Designing a minibinder for a DUF3368 domain

An arginine on one of the target's helices offers a positive charge beside a patch of small, mostly nonpolar residues. The target is a DUF3368 domain-containing protein from Anaerolineae, and the binder has 74 residues and meets it mainly through its third helix. Every structure and binding outcome here is computed, not measured.

Target: MATGLVLVDNTVLTNYALIARPDLVTDLRGVEFATTPEVMAEYQAGVTGRGMPVAVWDSLPQLTLNPAELRFADRLLPRLGRGERSCLAVAVHRQGAIACDDAVARREAQRLGLIVTGTIGILVVNIRQTRLTIADGNAILAGLIALGYRSPLADLSDLI

Starting binder: MLEEEKERVKKMIKKAGKKNPKEGLKKVNRFLDEYEEMAGDNSEEVREIIDILYEFGFALYVEIAVQKLEEEEQ

The two are predicted to dock like this:
């Protein structure tokens, strides 16, 4: 059972699908990652041309926004995508953290008082829970960088 | 310099969090308030520290969640 909620956006889901490691998102102790139907629609559209099956995330819960959350999402910055707005709305109303990599979304999340993480932070917590060694995490990060992920770091040990 | 500041921040957060992860998270939030105000002038260097703070905050959030889970399992 988990006692912490983490909303995860499209970019993070895409990264972990590209490296074929959805387990690093779903198997953390203490927290439960979830997404929204809005994020999943964006994910599906983005991966259709790459041949990656949507089934990678079959075990990931999708949380449907209630009316208050929908109204909140509608009032967020117009530049944010529908997926990002949906995750922020759920995280605010359900006291969750958010996992996202887009700088605008991360700054808005911080402004809203949310705990912010992303692709790198998920690797770090997997190392801290001994699901990865530091070397394993750095190899995964290098693979993501080679696939186009713009990382501020090349070595995760700085965060351990 | 930047590396010395990173090490200072990491050490202070690790010390507070080791005893009580909620105290560690309070310290993270205090640092975030401080460095977000500075971001406009030296944004790249300050942003690196802010990124470190986000990820330490998340690690502490996960620790708090694990502690609650272990309390419920008792």
């Amino acid at each position: 059972m988990a006692t912490g909620l983490v909303l995860v956006d499209n970019t993070v889901l895409t990264n972990y699908a590209l490296i074929a490691r959805p387990d690093l998102v779903t198997d953390l102790r203490g927290v439960e990652f979830a997404t929204t139907p809005e994020v999943m629609a964006e994910y599906q559209a983005g991966v259709t041309g790459r041949g990656m099956p949507v089934a990678v995330w079959d075990s990931l819960p999708q949380l449907t926004l209630n009316p208050a959350e929908l109204r909140f999402a509608d009032r967020l910055l117009p530049r944010l995508g529908r997926g990002e707005r949906s995750c922020l709305a759920v995280a605010v109303h359900r006291q969750g953290a958010i996992a996202c990599d887009d700088a605008v979304a991360r700054r808005e999340a911080q402004r809203l008082g949310l705990i912010v993480t992303g692709t790198i932070g998920i690797l770090v917590v997997n190392i801290r829970q001994t699901r990865l060694t530091i070397a394993d995490g750095n190899a995964i990060l290098a693979g993501l960088i080679a696939l186009g992920y713009r990382s501020p770091l090349a070595d995760l040990s700085d965060l351990i | 310099m930047l590396e010395e500041e990173k090490e200072r921040v990491k050490k202070m957060i690790k010390k507070a969090g080791k005893k009580n992860p909620k105290e560690g998270l309070k310290k993270v939030n205090r640092f975030l308030d401080e460095y977000e105000e500075m971001a406009g002038d030296n944004s790249e260097e300050v942003r690196e520290i802010i990124d470190i703070l986000y990820e330490f905050g998340f690690a502490l959030y996960v620790e708090i969640a694990v502690q609650k889970l272990e309390e419920e399992e008792q």

All changes are in the binder. Each mutant is made from and compared with the working design, the best one so far.

1. Binder F58 lies against target V6, A97, I115, T117, G121 and V125, V62 against target V31 and V125, and K68 against target T3. True or false: F58D, V62M and K68Y together impair predicted recognition? True, and severely. The binder shifts, with D58 pairing with target R106, M62 reaching T117 and G121, and Y68 hydrogen-bonding to the target's M1 backbone. Swapping a ring for a charge at a nonpolar patch is a likely cost, though it is not tested alone.

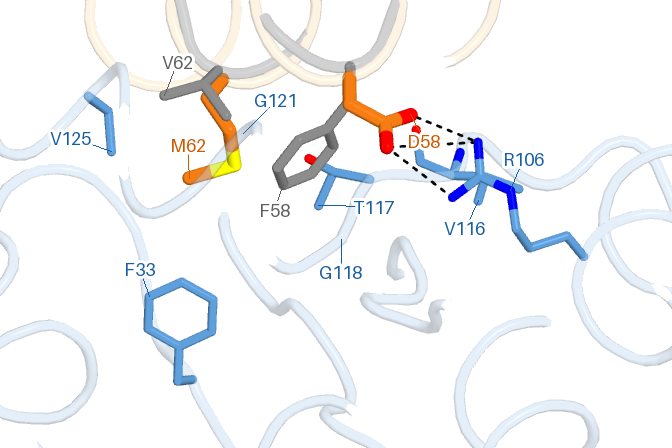
F58D and V62M near target R106, T117, G121 and V125, with the old binder laid onto the new pose; old side chains are gray, new ones orange and target residues blue. Each close-up shows one of several predicted models, with close polar atoms joined by dashes; the description keeps to bonds found in a majority of the models.

2. Binder E72 only grazes target M1 and T3. Does E72K weaken or strengthen predicted binding? Neither; it holds steady. K72 rests against target T3, and charge seems to matter little at this edge. The working design stays the same.

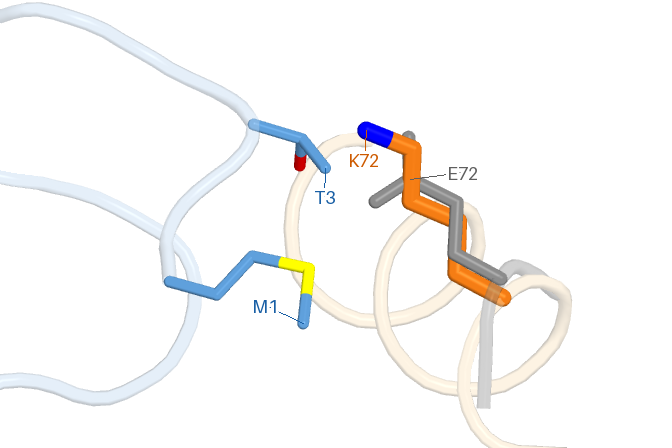
E72K beside target M1 and T3.

3. Binder F56 brushes target R128 and L159. Indicate whether F56I raises, lowers or preserves modelled binding. It preserves it. I56 settles against target L159, while binder A65 and K68 lose hold of target T3. A ring appears unnecessary here, but the change is not kept.

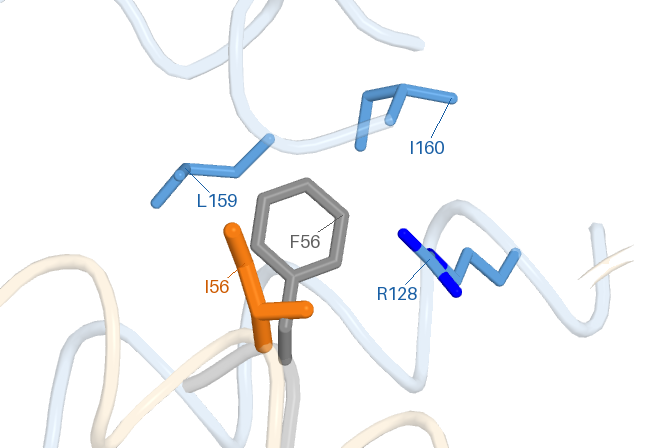
F56I with target R128, L159 and I160.

4. Binder I52 touches target L159, and V62 touches V31 and V125. Binder Y61 covers target G4, V31, A97 and I115 and hydrogen-bonds to the L5 backbone. Do I52V, Y61V and V62A make the binder stick better in the model? No, they make it much worse. The pose moves, V52 makes only glancing contact, V61 keeps just target I115, and A62 just V125. Shrinking all three side chains probably leaves the nonpolar surface poorly covered.

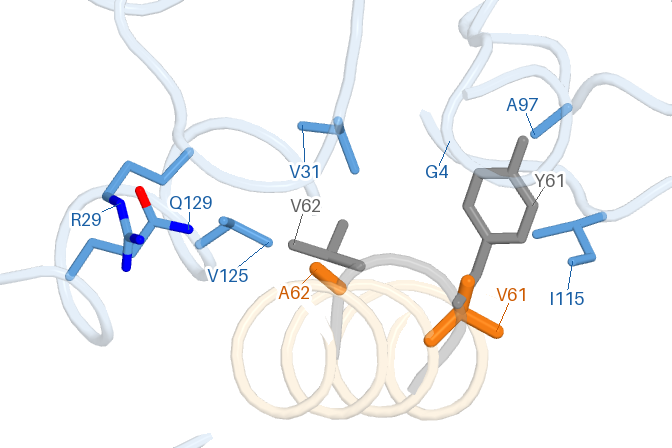
Y61V and V62A near target V31, A97, I115 and V125.

5. Binder E36, on the second helix, leans on target Q110. Does E36L impair predicted binding? No, it improves it, and this mutant becomes the working design. L36 still touches target Q110. Elsewhere, binder E48 and D51 gain contact with target P152 and I52 with L153, while Y61 loses its backbone hydrogen bond. The local contact does not explain the gain, which may come from a small resettling of the binder.

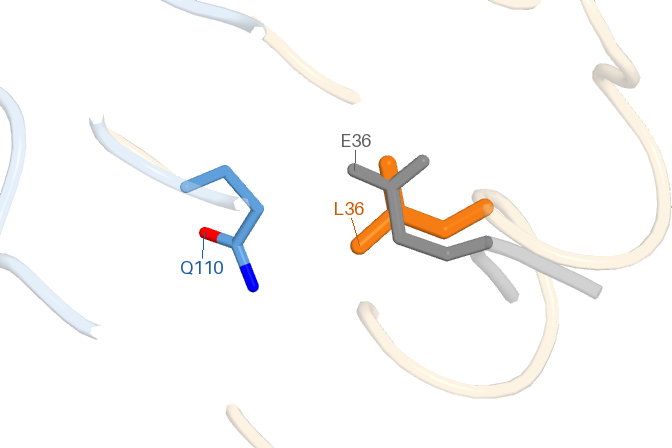
E36L next to target Q110.

6. Binder K10 forms a salt bridge with target D158, Y54 touches target Q110 and V116, and F58 fills the patch around target V6 and V125. Should we expect K10R, Y54F and F58L to leave binding intact or change it? The prediction changes for the worse. R10 keeps the bridge and F54 adds contact with target R106, but L58 gives up target V6 and I115 while gaining I122. Losing the ring's reach is a plausible cause, though the changes are not separated.

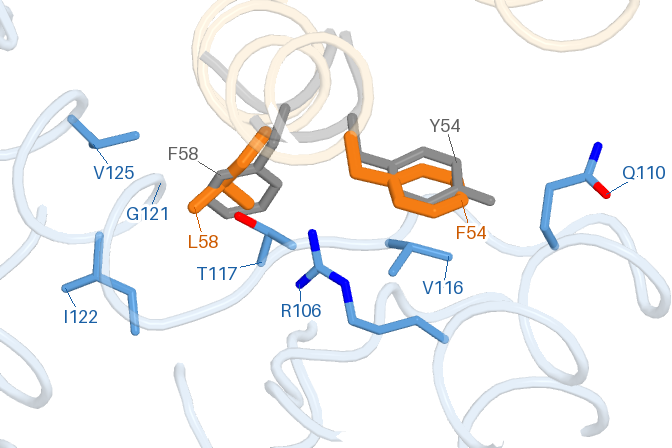
F58L and Y54F among target R106, Q110, V116, T117, I122 and V125.

7. Binder K6 skims target P152, Y54 lies against target Q110 and V116, and A65 against target G30. True or false: K6R, Y54D and A65L impair predicted recognition? False; it improves, and all three enter the working design. R6 hydrogen-bonds to the target's P152 backbone, D54 forms a salt bridge with target R106 and a hydrogen bond with Q110, and L65 stays on G30. A small polar residue may suit the surroundings of position 54, but the credit belongs to the set.

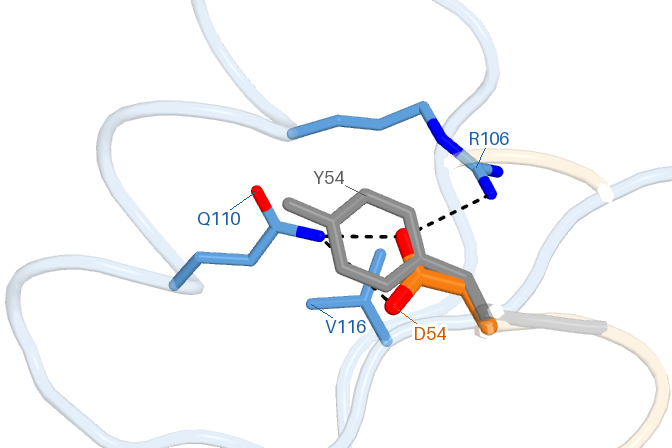
Y54D with target R106, Q110 and V116.

8. Binder I52 now touches target P152 and L153, D54 engages target R106 and Q110, and F58 contacts target V6, T117 and V125. Do I52F, D54N and F58Y weaken or strengthen modelled binding? They weaken it, so the working design stands. F52 moves to target L159, N54 loses the salt bridge and hydrogen bond, and Y58 leaves target V6 for I115 and G121. The bulkier residues may fit less well, but no single cause is isolated.

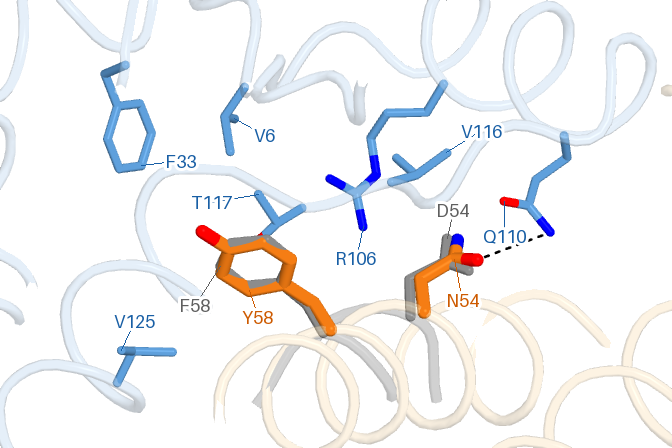
F58Y and D54N near target V6, R106, Q110, T117 and V125.

9. Binder I64 makes no lasting contact with the target. Indicate whether I64V raises, lowers or preserves predicted binding. It preserves it. V64 also stays clear, so one carbon fewer probably matters little. The change is not adopted.

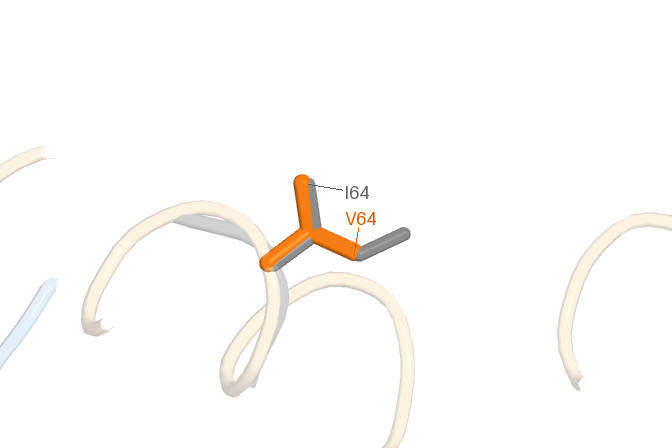
I64V, with no target residue near enough to draw.

10. Binder F56 touches target L159, Y61 touches target I115, and E73 pairs with target R29. Do F56N, Y61E and E73Q help the binder stick in the model? No, they make it far worse. No reliable bound arrangement emerges, so new contacts cannot be read. Putting polar groups in place of two rings that face nonpolar residues is a reasonable suspect.

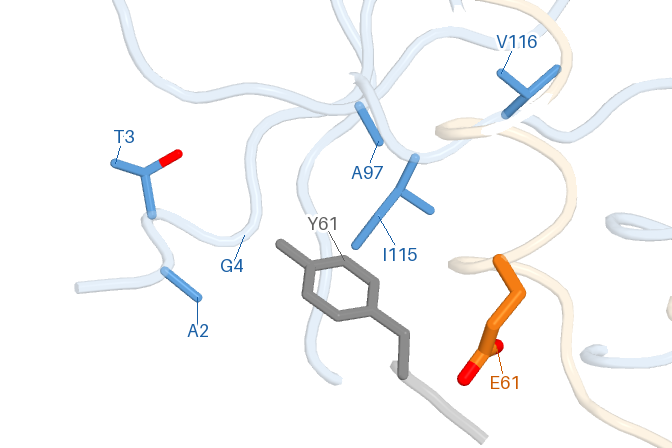
Y61E laid onto the earlier design's pose, near target G4, A97 and I115.

11. Binder D54 bridges to target R106, hydrogen-bonds to Q110 and touches V116. Does D54S impair predicted binding? No, it is left intact. S54 keeps the links to target Q110 and V116, but the salt bridge goes, as does binder R6's hydrogen bond. Neither seems essential, perhaps because binder D51 and E55 also serve target R106. The working design retains D54.

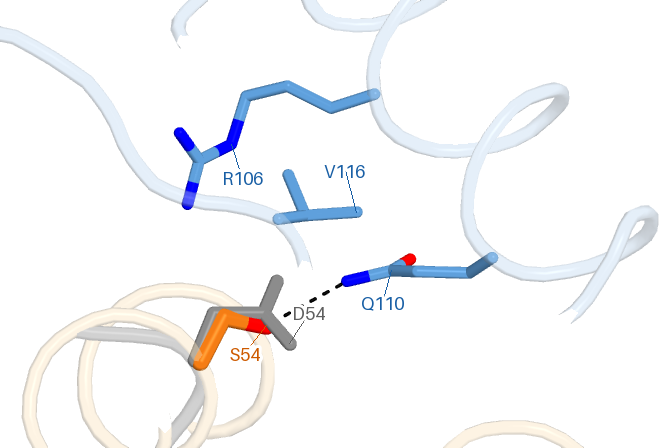
D54S with target R106, Q110 and V116.

12. Binder A39, on the second helix, has no regular partner on the target. Should we expect A39D to leave binding intact or change it? It is predicted to stay intact. D39 gains a salt bridge with target R107, but an exposed ion pair may barely repay the cost of displacing water. A39 stays.

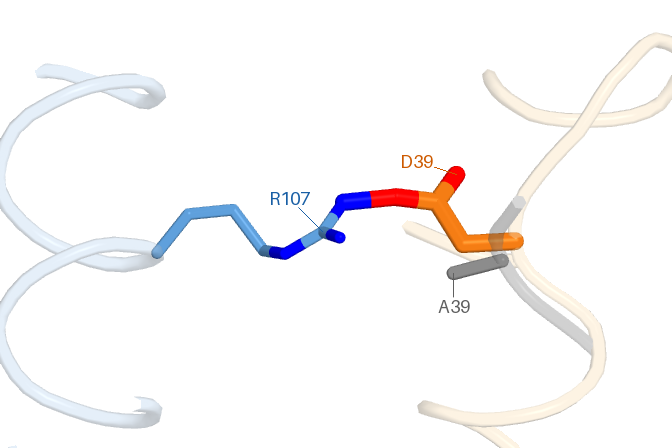
A39D beside target R107.

13. Binder I13, on the first helix, rests on target L159. True or false: I13V impairs predicted recognition? False; it stays steady. The shorter V13 only brushes target D158 and L159, which suggests this contact contributes little by itself. The change is set aside.

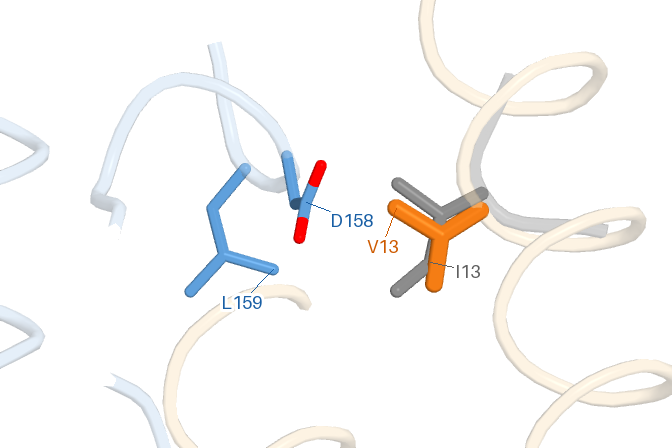
I13V near target D158 and L159.

14. Binder R6 hydrogen-bonds to the target's P152 backbone, L36 now only grazes target Q110, and V66 touches target R29. Do R6N, L36V and V66I weaken or strengthen modelled binding? Neither; it holds level, and none is kept. N6 loses steady contact, while V36 and I66 behave like their predecessors. This again suggests that the hydrogen bond is dispensable.

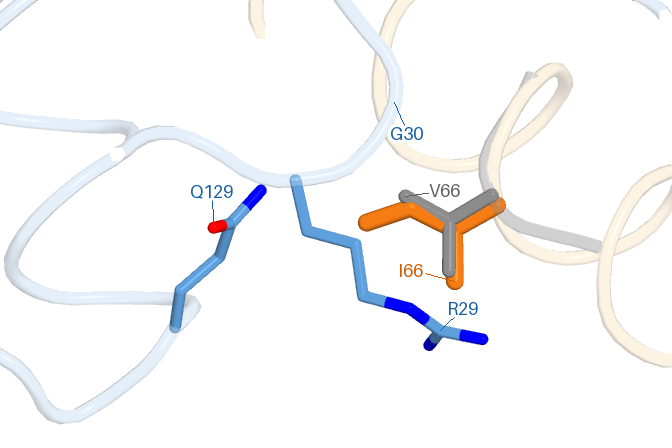
V66I near target R29, G30 and Q129.

15. Binder L69 lies along target R29. Indicate whether L69Q raises, lowers or preserves predicted binding. It preserves it. Q69 hydrogen-bonds to the target's G30 backbone, while binder E73 loses its salt bridge with target R29. Gain and loss may cancel, and the working design is unchanged.

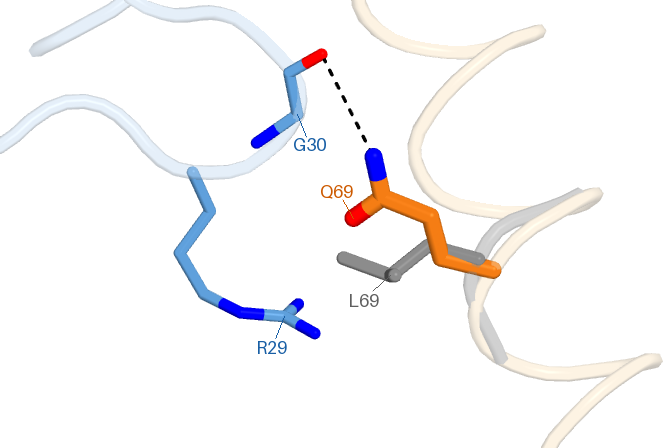
L69Q with target R29 and G30.

16. Binder I13 and F56 both touch target L159, and D54 pairs with target R106. Do I13V, D54S and F56L make the binder stick better in the model? No, they make it worse. V13 loses steady contact, S54 lacks the salt bridge, and L56 stays on target L159. The first two changes are each tolerated alone, so either F56L is costly or small losses add up.

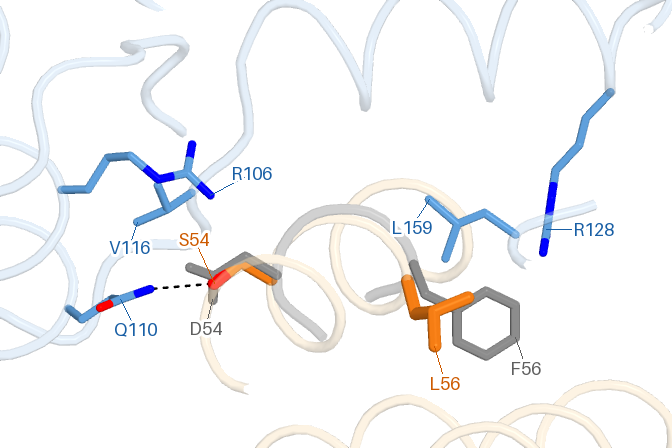
D54S and F56L near target R106, Q110, V116, R128 and L159.

17. Binder A39 still sits apart from the target. Does A39Y impair predicted binding? No, it is left intact. Y39 finds no lasting partner, although binder D41 now touches target R107. The position seems permissive, and alanine remains.

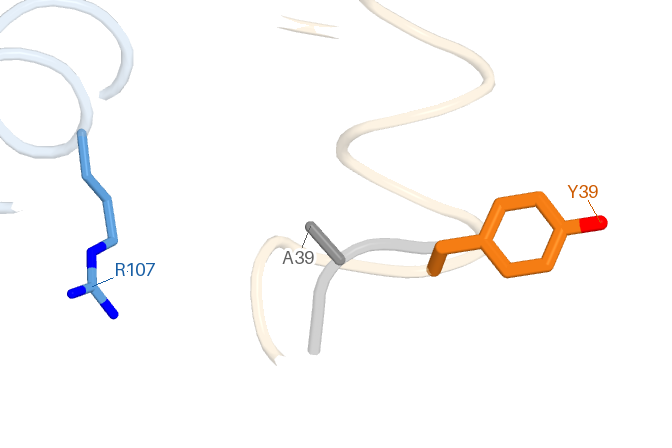
A39Y near target R107.

18. Binder I13 touches target L159, I52 touches target P152 and L153, and L60 just brushes target R128. Should we expect I13L, I52M and L60S to leave binding intact or change it? The prediction changes greatly for the worse, and the binder can no longer be placed reliably. The old contacts do not explain so large a drop. L60 may support the binder's own fold, which serine would do poorly, but that is conjecture.

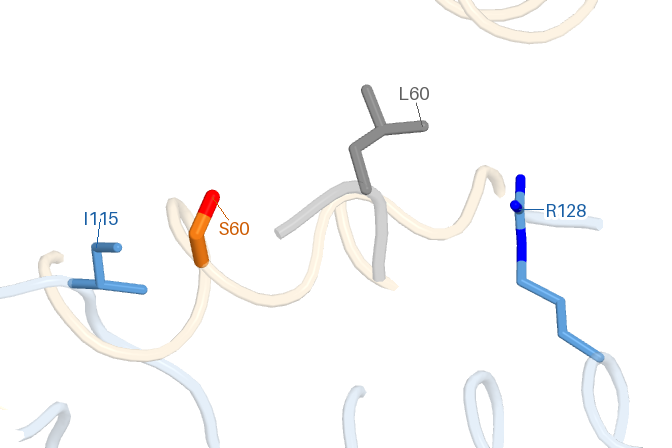
L60S laid onto the earlier design's pose, near target I115 and R128.

19. Binder K10 pairs with target D158, F58 contacts target V6, T117 and V125, and Y61 touches target I115. True or false: K10R, F58V and Y61W impair predicted recognition? True, and badly; the model finds no convincing complex. Valine may underfill the patch while tryptophan crowds its edge, though neither is tested alone.

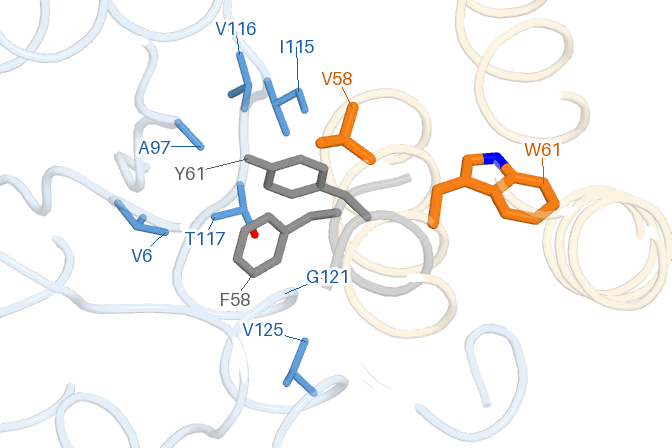
F58V and Y61W laid onto the earlier design's pose, near target V6, A97, I115, T117 and V125.

The best design overall is mutant 7, which carries K6R, E36L, Y54D and A65L. It is predicted to bind better than the starting binder, with a confidently modelled interface.

Final binder: MLEEERERVKKMIKKAGKKNPKEGLKKVNRFLDEYLEMAGDNSEEVREIIDILDEFGFALYVEILVQKLEEEEQ

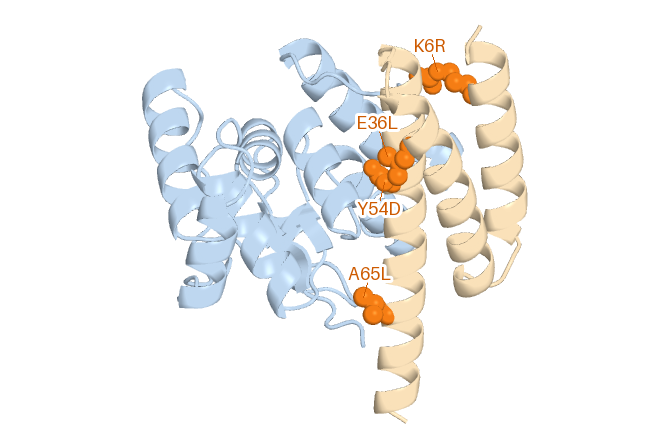
The final complex, with the target pale blue, the binder pale orange and side chains that differ from the start as orange spheres.

The predictions favor a nonpolar center on the binder's third helix: F58 over target V6, T117 and V125, Y61 against target I115, V62 against target V125, and I52 beside target P152 and L153. Every mutant that alters one of these fares worse, although always with other changes present.

Around that center, the favored design answers the target's charges. Binder D51 and E55 pair with target R106, and E55 also hydrogen-bonds to T117 and the G118 and G121 backbone. Binder E63 meets target R128, E70 and E73 meet target R29, and K10 meets target D158. Most of these pairs are not tested individually. Position 54 does well with aspartate or serine, each able to hydrogen-bond to target Q110. Leucine is favored over glutamate at 36, and valine there seems acceptable.

Binder positions 39, 64, 69 and 72 tolerate the changes tried, and an extra salt bridge at the rim brings no predicted gain. The predictions argue against shrinking, enlarging or charging the central side chains, and against combinations that put polar residues at 56 or 60.